A minibinder for a bacterial sliding clamp, edited step by step

The target is the C-terminal domain of a DNA polymerase III beta sliding clamp from an Acidimicrobiia bacterium. Sliding clamps are ring-shaped proteins that encircle DNA and keep the polymerase attached to it.

Target sequence: MEFDKDRLLEAVGRAAVVADEHVPVRLQITGDGVEMSVSRSDLGEEVEPLDGAVSGELDELKIAFNVRYLQDGINAVPGPRIRMEVKDSNRPSIIRADGSDSFRYLLMPVRV

Starting binder sequence: HPYAEGAAEGYDEEGFPSDELTKELHRAARKGRRALIRFLKRNAHRFAEEMLRDILEAMGYEDALEEVLRAKRRQQ

Predicted structure:
């Protein structure tokens, strides 16, 4: 998945305000795009499409992350564009700078 | 799930590491290659072999896999 850093930070920032301290941020990934959601307690889910490009094998994938670790990883990326590499809902993920092989941020998923 | 098999403590039934193990792992990874590999060697018993492999492959540290797996065997 590839994203504009500033737009992704704004979207995750909105989720972080809504998310309880321990509530995960969920991504639903398809060949058509990425949808981000966060559950509020009794009020249901808040859902937002992300402006990102999906590449690779086309299976639906649901994955969840701690919002703070996700924010930290995105903030740490040098440059204006982000590449996220996800394999499976419980396998390690990587945040990278688009077009660079020198920066990698390990991002472990949480329970969906 | 593969991660639950052969793992010591710190994993749930669905193959997710605990919040504490995850926190420790992220801290070590942020410090760089040497710190992460030292952390994985010292804590190899807390991870399934496949998770150790997946972490090292994700970070591009595949050359350290054998040394981490040797450390895991010594702890078991």
């Amino acid at each position: 998945m590839e994203f504009d850093k500033d737009r992704l930070l704004e979207a995750v920032g909105r989720a972080a305000v809504v998310a309880d301290e321990h509530v995960p941020v969920r991504l639903q990934i398809t060949g058509d795009g990425v949808e981000m959601s966060v559950s509020r307690s009794d009020l249901g889910e808040e859902v937002e499409p992300l402006d990102g490009a999906v590449s690779g094998e086309l299976d639906e994938l649901k994955i969840a992350f701690n919002v703070r670790y996700l924010q930290d990883g995105i903030n740490a990326v040098p440059g204006p564009r982000i590449r996220m590499e996800v394999k499976d809902s419980n396998r390690p993920s990587i945040i990278r700078a688009d077009g660079s092989d020198s920066f990698r941020y390990l991002l472990m998923p949480v329970r969906v | 799930h593969p991660y639950a098999e052969g793992a010591a403590e710190g994993y749930d039934e669905e193959g997710f590491p605990s919040d504490e193990l995850t926190k420790e792992l992220h801290r070590a990874a942020r410090k760089g290659r040497r710190a992460l590999i030292r952390f994985l060697k010292r804590n190899a018993h807390r991870f399934a072999e496949e998770m150790l492999r997946d972490i090292l492959e994700a970070m591009g540290y595949e050359d350290a896999l054998e040394e981490v797996l040797r450390a895991k065997r010594r702890q078991q």

The starting design is a minibinder of 76 residues, and it meets the target through a leading loop and two helices. In the loop, the binder's Asp12 and Glu14 form salt bridges with target Arg111, while His1, Tyr3 and Phe16 lie around target Asn90, with Phe16 reaching on to Pro109, Val110 and Arg111. Helix 1 places Leu25, His26 and Ala29 against target Leu106 and its surroundings, and Arg30 pairs with target Asp72. On helix 3, Glu50 and Asp54 pair with target Arg91, Met51 rests on Pro92 and Met108, and Ala58 and Met59 sit near Arg104.

None of these effects has been tested at the bench: structures and outcomes alike are model-based predictions. Each variant below is compared with the incumbent, the best design so far, and replaces it only if it is predicted to bind better.

Here is the call for L25A, D54E and E57L made together: predicted binding is flat. On helix 1, Leu25 covers target Leu106 and Met108, and the smaller Ala25 leaves only a faint touch on Leu106. On helix 3, Glu54 keeps the salt bridge to Arg91 and adds one to Lys87, while residue 57 is marginal either way. Perhaps the longer acid offsets the lost leucine bulk, but the trio cannot show it. The starting design remains the incumbent.

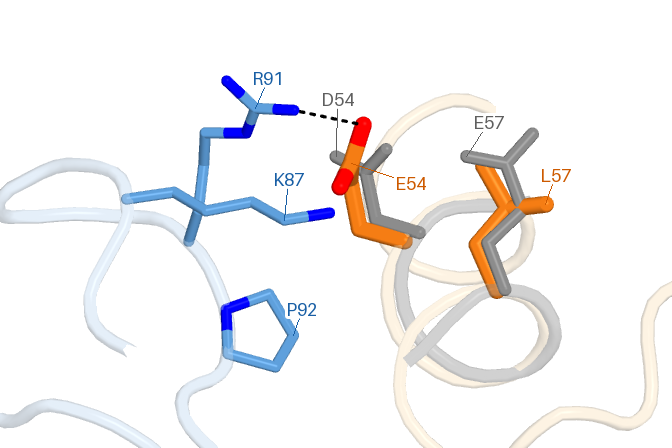
D54E and E57L on the binder's helix 3, with the old side chains in gray, the new ones in orange and target Lys87, Arg91 and Pro92 in blue. Here and below, any dashes link polar atoms that lie close in one sampled model; the text follows the consensus of the predictions, so the two can differ.

Should the binder carry E14D, D54E and K72H, its affinity for the target is predicted to rise. In the loop, Asp14 keeps the salt bridge to target Arg111 but gives up the backbone hydrogen bond that Glu14 made to Asn90. Glu54 still pairs with Arg91 and rests on Pro92. Residue 72, on helix 4, has no steady contact with the target before or after. The contacts do not say which substitution helps. All of them carry forward in the new incumbent.

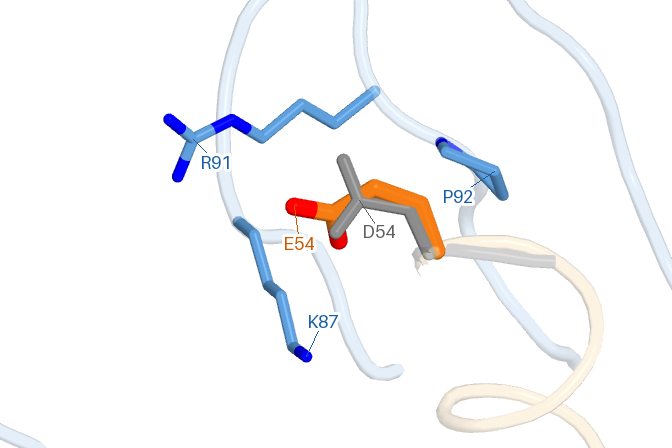
D54E on the binder's helix 3, near target Lys87, Arg91 and Pro92.

The M51E, A58F variant is predicted to be a far weaker binder than the incumbent. Both positions are on helix 3. Met51 packs against target Pro92 and Met108, and Glu51 finds no steady partner there. Phe58 keeps the backbone hydrogen bond to Arg104 and spreads over Lys87, Pro92, Ser93 and Ile94. Since residue 58 gains contact, a likely reason is that a charged side chain suits the greasy Met51 site badly, though the pair does not separate the two. The incumbent stays.

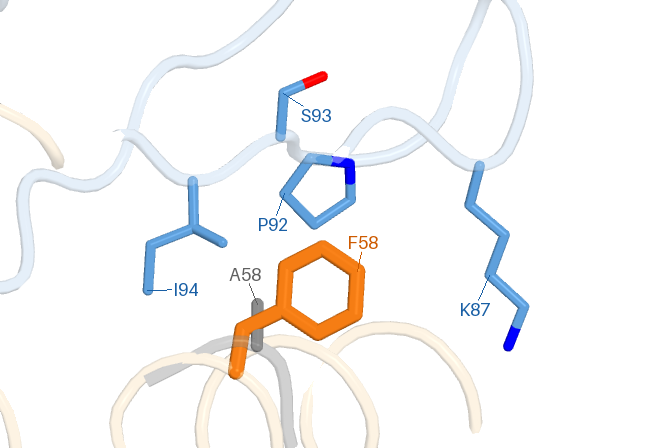
A58F on the binder's helix 3, near target Lys87, Pro92, Ser93 and Ile94.

Following D14N and E54I, this binder is expected to bind the target less tightly. Asp14, in the loop, holds target Arg111 by a salt bridge, and the neutral Asn14 makes no steady contact. On helix 3, Ile54 still lies on Arg91 and Pro92 but can no longer pair with Arg91. Both substitutions remove a negative charge facing a positive residue, which may be the cost, and either could be responsible. The incumbent is unchanged.

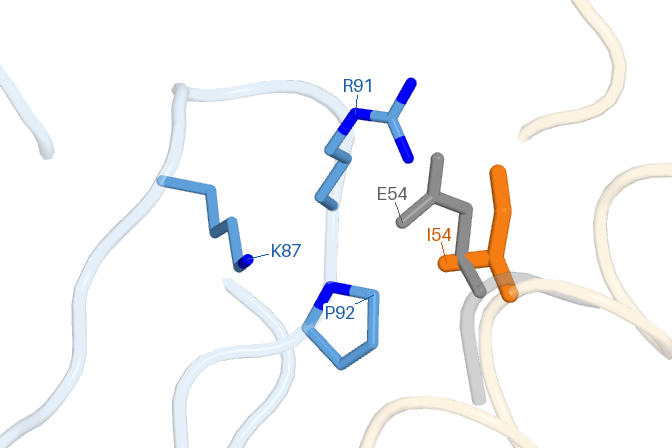
E54I on the binder's helix 3, near target Lys87, Arg91 and Pro92.

Here is the call for H26S, a single substitution on helix 1: predicted binding is down. The His26 side chain rests on target Tyr69 and Met108 and hydrogen-bonds to the backbone of Leu106 and Met108. Ser26 keeps little more than a brush against Leu106. Serine is probably too small to replace the ring's packing and its hydrogen bonds together. The incumbent keeps His26.

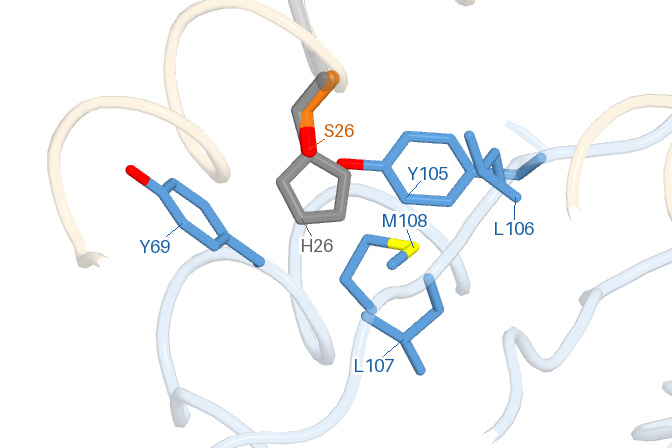
H26S on the binder's helix 1, near target Tyr69, Tyr105, Leu106, Leu107 and Met108.

Should the binder carry P17F and L25F, its affinity for the target is predicted to fall. Pro17, in the loop, has only a slight touch on target Met108, and Phe17 packs there properly. On helix 1, Phe25 covers the same Leu106 and Met108 as Leu25 did. Around them, though, Phe16 loses Pro109, Ala29 loses Leu106, and the His26 side chain loses its hydrogen bond to the Leu106 backbone. The added bulk may be disturbing its neighbors, and the two substitutions are not separated. The incumbent stays.

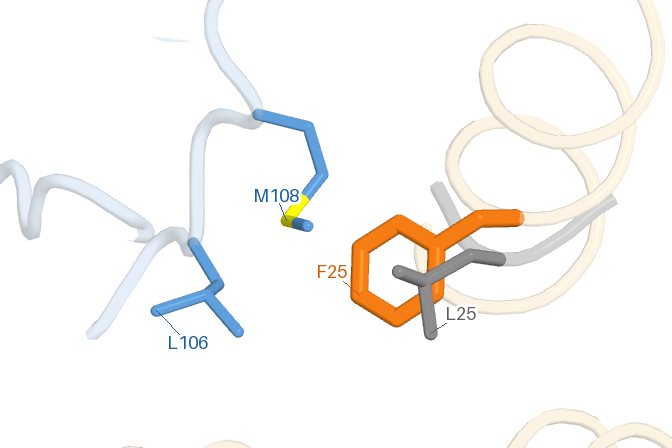
L25F on the binder's helix 1, near target Leu106 and Met108.

The I55R variant is predicted to be a far weaker binder than the incumbent. Ile55, on helix 3, makes only light contact with target Pro92 and Leu106, and Arg55 rests on Pro92. The whole binder is also modelled in a different placement, so a contact-by-contact comparison means little. A plausible reading is that a long, charged side chain does not fit where a compact greasy one sat. Ile55 is retained.

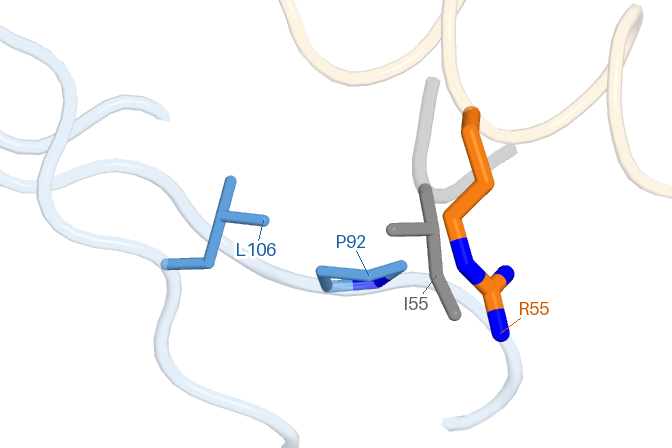
I55R on the binder's helix 3, near target Pro92 and Leu106.

Following H1I and R30K, this binder is expected to bind the target less tightly. His1, at the start of the loop, packs on target Asn90, and Ile1 has no steady contact. On helix 1, Arg30 forms a salt bridge with Asp72 and lies on Tyr105, while Lys30 barely reaches either. Lysine keeps the positive charge but lacks arginine's broad, flat end, which may explain the weaker hold on Tyr105. The share owed to each substitution is unknown, and neither is kept.

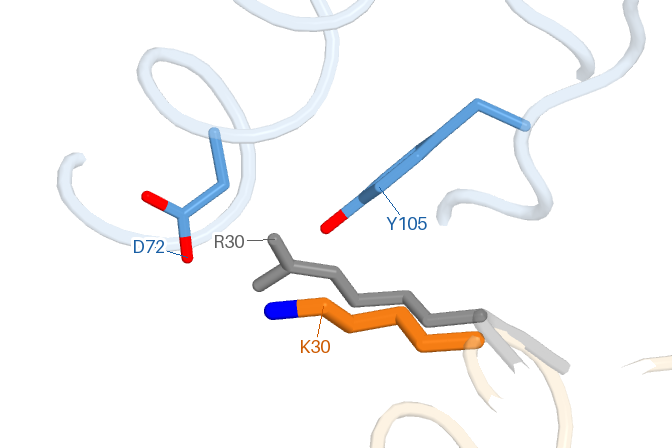
R30K on the binder's helix 1, near target Asp72 and Tyr105.

Here is the call for E54A, a single substitution on helix 3: predicted binding is flat. Glu54 pairs with target Arg91 and packs on Arg91 and Pro92, whereas Ala54 retains only the packing on Pro92. Elsewhere, Pro17 now settles on Met108 and Ala58 on Ile94, while His26 loses its hydrogen bond to the Leu106 backbone. The salt bridge at this position therefore seems to add little to the prediction. The incumbent keeps Glu54.

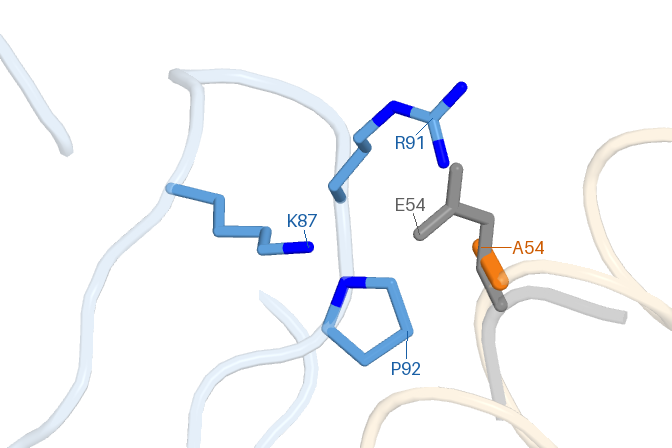
E54A on the binder's helix 3, near target Lys87, Arg91 and Pro92.

Should the binder carry H1S and F16L, its affinity for the target is predicted to rise. Both positions are in the loop. Ser1 gives up the packing of His1 on target Asn90. Leu16 still lies on Asn90 but lets go of Pro109, Val110 and Arg111, which Phe16 had covered. Nearby, Pro17 and Thr22 gain packing on Met108. The direct contacts shrink, so they do not explain the gain, and it belongs to the pair. Ser1 and Leu16 join the incumbent.

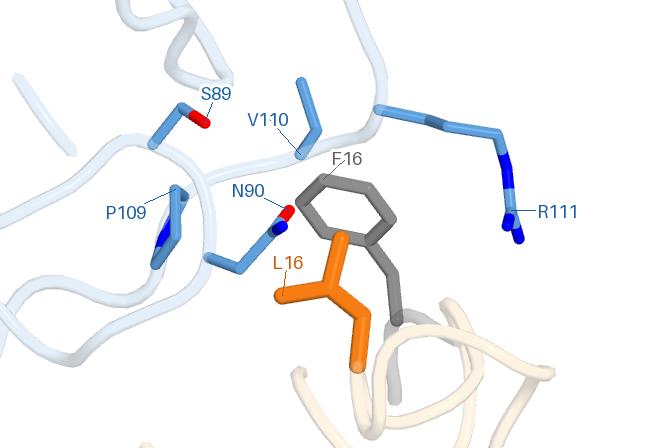
F16L in the binder's loop, near target Ser89, Asn90, Pro109, Val110 and Arg111.

The D14H, A29L, M59Q variant is predicted to be a far weaker binder than the incumbent. In the loop, His14 rests on target Asn90 just as Asp14 does. On helix 1, Leu29 stays on Leu106. On helix 3, Gln59 loses Arg104 but keeps Leu106 and adds a side-chain hydrogen bond to that residue's backbone. The damage shows nearby, where Leu25 loses Leu106 and His26 loses Met108. Larger or more polar side chains may upset this close-fitting patch, but no single culprit emerges. The incumbent holds.

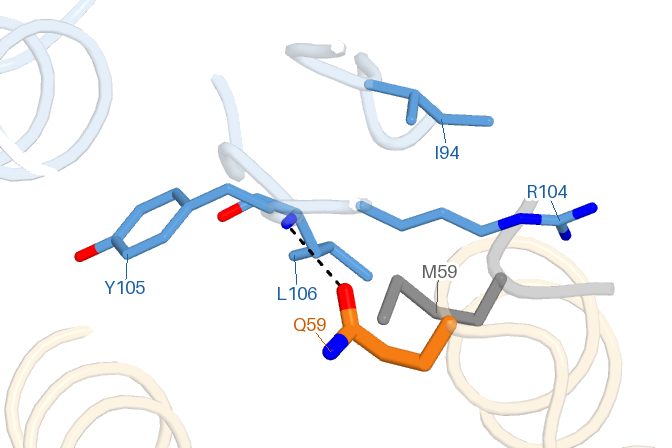
M59Q on the binder's helix 3, near target Ile94, Arg104, Tyr105 and Leu106.

Following M51L and I55E, both on helix 3, this binder is expected to bind the target far less tightly. Met51 packs on target Pro92 and Met108, and Leu51 scarcely meets Pro92. Glu55 gains a salt bridge to Lys87 and packing on Pro92, yet the prediction still drops. As with arginine at 55, a charge probably sits poorly in this greasy spot, though the change at 51 may contribute. Met51 and Ile55 stay.

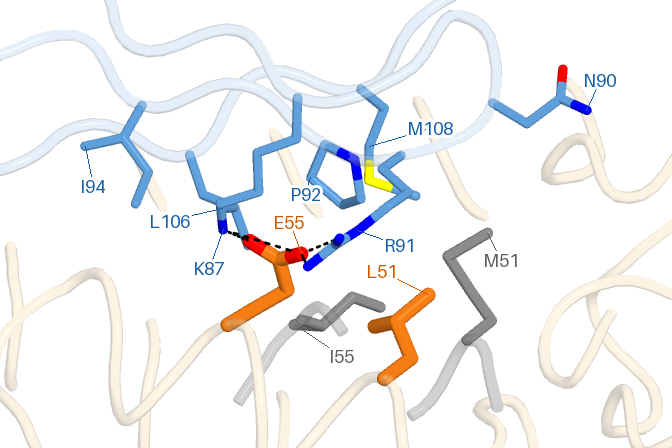
M51L and I55E on the binder's helix 3, near target Lys87, Asn90, Arg91, Pro92, Ile94, Leu106 and Met108.

Here is the call for L16W, P17G and E54K: predicted binding is sharply down. In the loop, Trp16 trades target Asn90 for Val110 and Arg111, and Gly17 loses the packing of Pro17 on Met108. On helix 3, the Lys54 side chain hydrogen-bonds to the Asn90 backbone and still packs on Arg91 and Pro92, but the salt bridges of Glu54 to Lys87 and Arg91 are gone. A positive charge beside those positive residues is a likely burden, though its share cannot be isolated. The incumbent remains.

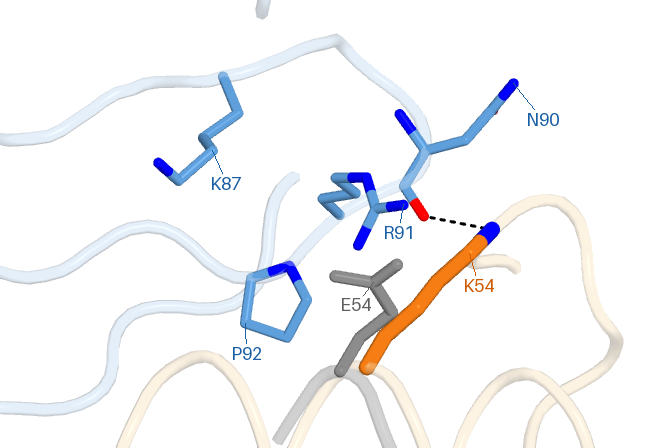
E54K on the binder's helix 3, near target Lys87, Asn90, Arg91 and Pro92.

Should the binder carry R30H on helix 1, its affinity for the target is predicted to hold steady. Arg30 pairs with target Asp72 and lies on Tyr105, and His30 drops the salt bridge but keeps the packing. His26 trades its hydrogen bond to the Leu106 backbone for packing on Leu107. It appears that the pairing with Asp72 matters little as long as something flat still covers Tyr105. The incumbent keeps Arg30.

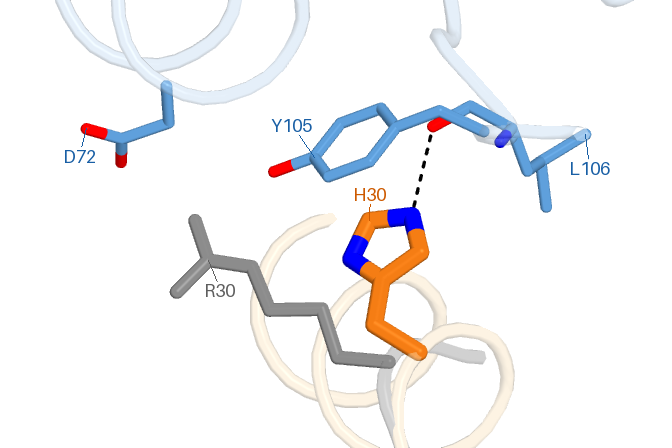
R30H on the binder's helix 1, near target Asp72, Tyr105 and Leu106.

The P17G, E54F, A58G variant is predicted to be a far weaker binder than the incumbent. Gly17, in the loop, loses target Met108. On helix 3, Phe54 still packs on Arg91 and Pro92 but has no charge to pair with Lys87 or Arg91, and Gly58 keeps the backbone hydrogen bond to Arg104. Leu16 also loses Asn90, and Thr22 loses Met108. Glycine's flexibility may loosen the loop or the helix, but the trio leaves that open. None of the three is adopted.

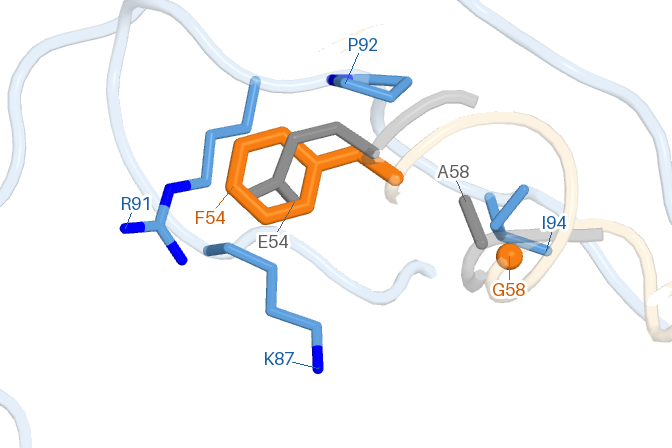
E54F and A58G on the binder's helix 3, near target Lys87, Arg91, Pro92 and Ile94.

Following L25E, H26R and R30H, all on helix 1, this binder is expected to bind the target far less tightly. Glu25 still lies against target Leu106 and Met108. Arg26 gains a salt bridge with Asp72 and a hydrogen bond to Tyr105 but gives up Met108, and His30 barely meets Tyr105. A charge pressed against Leu106 and Met108 is a likely cost, as is the loss of His26. The incumbent is unchanged.

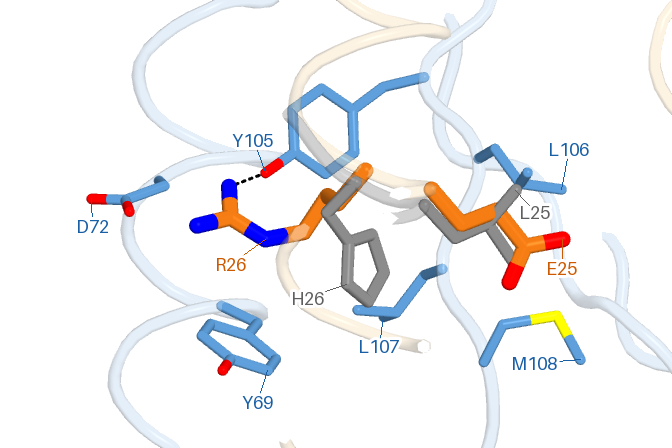
L25E and H26R on the binder's helix 1, near target Tyr69, Asp72, Tyr105, Leu106, Leu107 and Met108.

Here is the call for R30Y, a single substitution on helix 1: predicted binding is up. Arg30 pairs with target Asp72 and lies on Tyr105. Tyr30 abandons that salt bridge and packs on both Phe103 and Tyr105. His26 gains Leu107 but loses its hydrogen bond to the Leu106 backbone. An aromatic ring probably suits these aromatic neighbors better than a charge does. Tyr30 enters the incumbent.

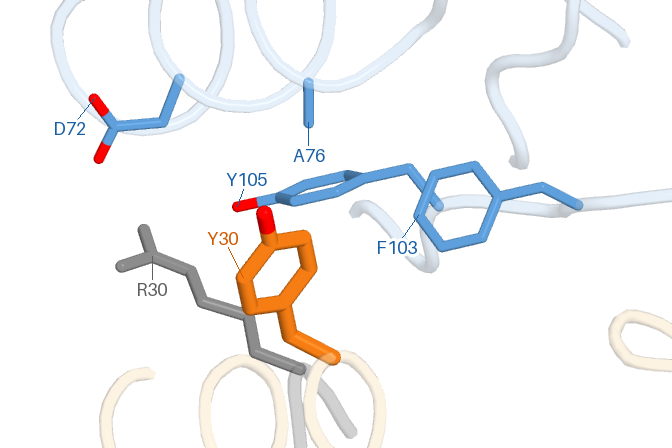
R30Y on the binder's helix 1, near target Asp72, Ala76, Phe103 and Tyr105.

Should the binder carry Y30R and E54K, its affinity for the target is predicted to fall. On helix 1, Arg30 packs on target Tyr105 but loses Phe103. On helix 3, Lys54 hydrogen-bonds to the Asn90 backbone but now sits close to Arg91, a like charge, in place of Glu54's salt bridges to Lys87 and Arg91. Losing the ring and adding that repulsion could each cost something. The incumbent keeps Tyr30 and Glu54.

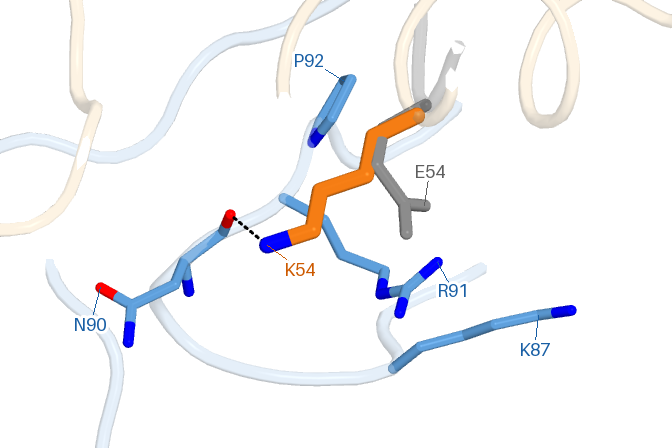
E54K on the binder's helix 3, near target Lys87, Asn90, Arg91 and Pro92.

The E54M variant is predicted to be no different from the incumbent in binding. Met54, on helix 3, packs on target Arg91 and Pro92 as Glu54 does, without the salt bridges to Lys87 and Arg91. As with alanine here, losing the negative charge seems to cost little. The incumbent stays as it is.

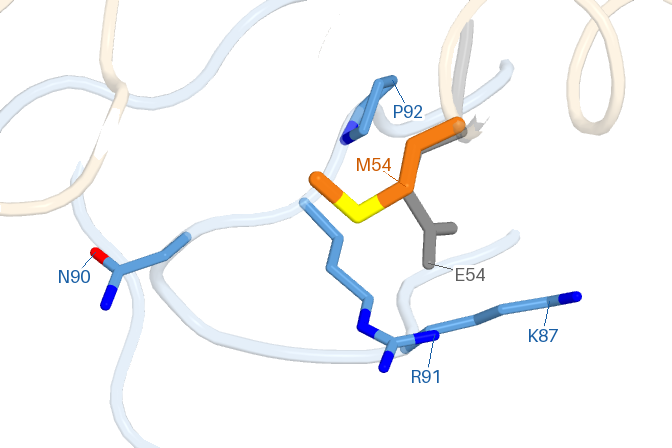
E54M on the binder's helix 3, near target Lys87, Asn90, Arg91 and Pro92.

That was the last variant. The best design carries H1S, E14D, F16L, R30Y, D54E and K72H, and it is predicted to bind far better than the starting design.

Final binder sequence: SPYAEGAAEGYDEDGLPSDELTKELHRAAYKGRRALIRFLKRNAHRFAEEMLREILEAMGYEDALEEVLRAHRRQQ

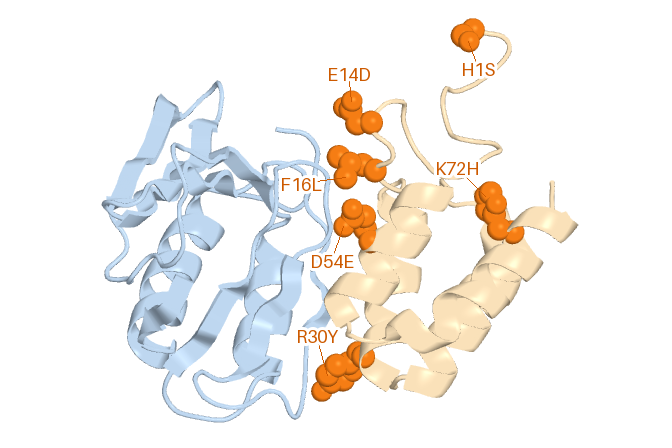
The whole final complex, with the target in pale blue, the binder in pale orange and the side chains that differ from the start as orange spheres.

What this target wants, as far as the predictions go, is a greasy, closely fitted core with acidic side chains beside it. On helix 1, they favor histidine at 26, where serine alone is costly, and an aromatic at 30 to lie on target Phe103 and Tyr105. Tyrosine does best there, histidine alone matches arginine, and the salt bridge to Asp72 looks expendable. Leu25 covers Leu106 and Met108. Alanine appears there in a trio that holds level, while phenylalanine and glutamate appear only in weaker combinations.

On helix 3, the predictions favor a compact, greasy Ile55, since arginine alone is very costly and glutamate features in a much weaker pair. Met51 is best left to fill the space by Pro92 and Met108, although its replacements were never tried alone. Position 54 is forgiving: alanine and methionine each match glutamate. Lysine there appears only in weaker combinations, so a positive charge near Lys87 and Arg91 is best avoided. Ala58 and Met59 also seem worth keeping, on evidence that is equally mixed.

In the loop, an acid at 14 can pair with Arg111, as Asp12 and Glu13 do in the final model. Both departures from aspartate at 14 came in weaker combinations. Leucine at 16 arrived in a favorable pair, and Pro17 rests on Met108, with glycine there seen only in much weaker company. Overall, the predictions favor matching grease with grease and rings with rings, and keeping charge out of the core.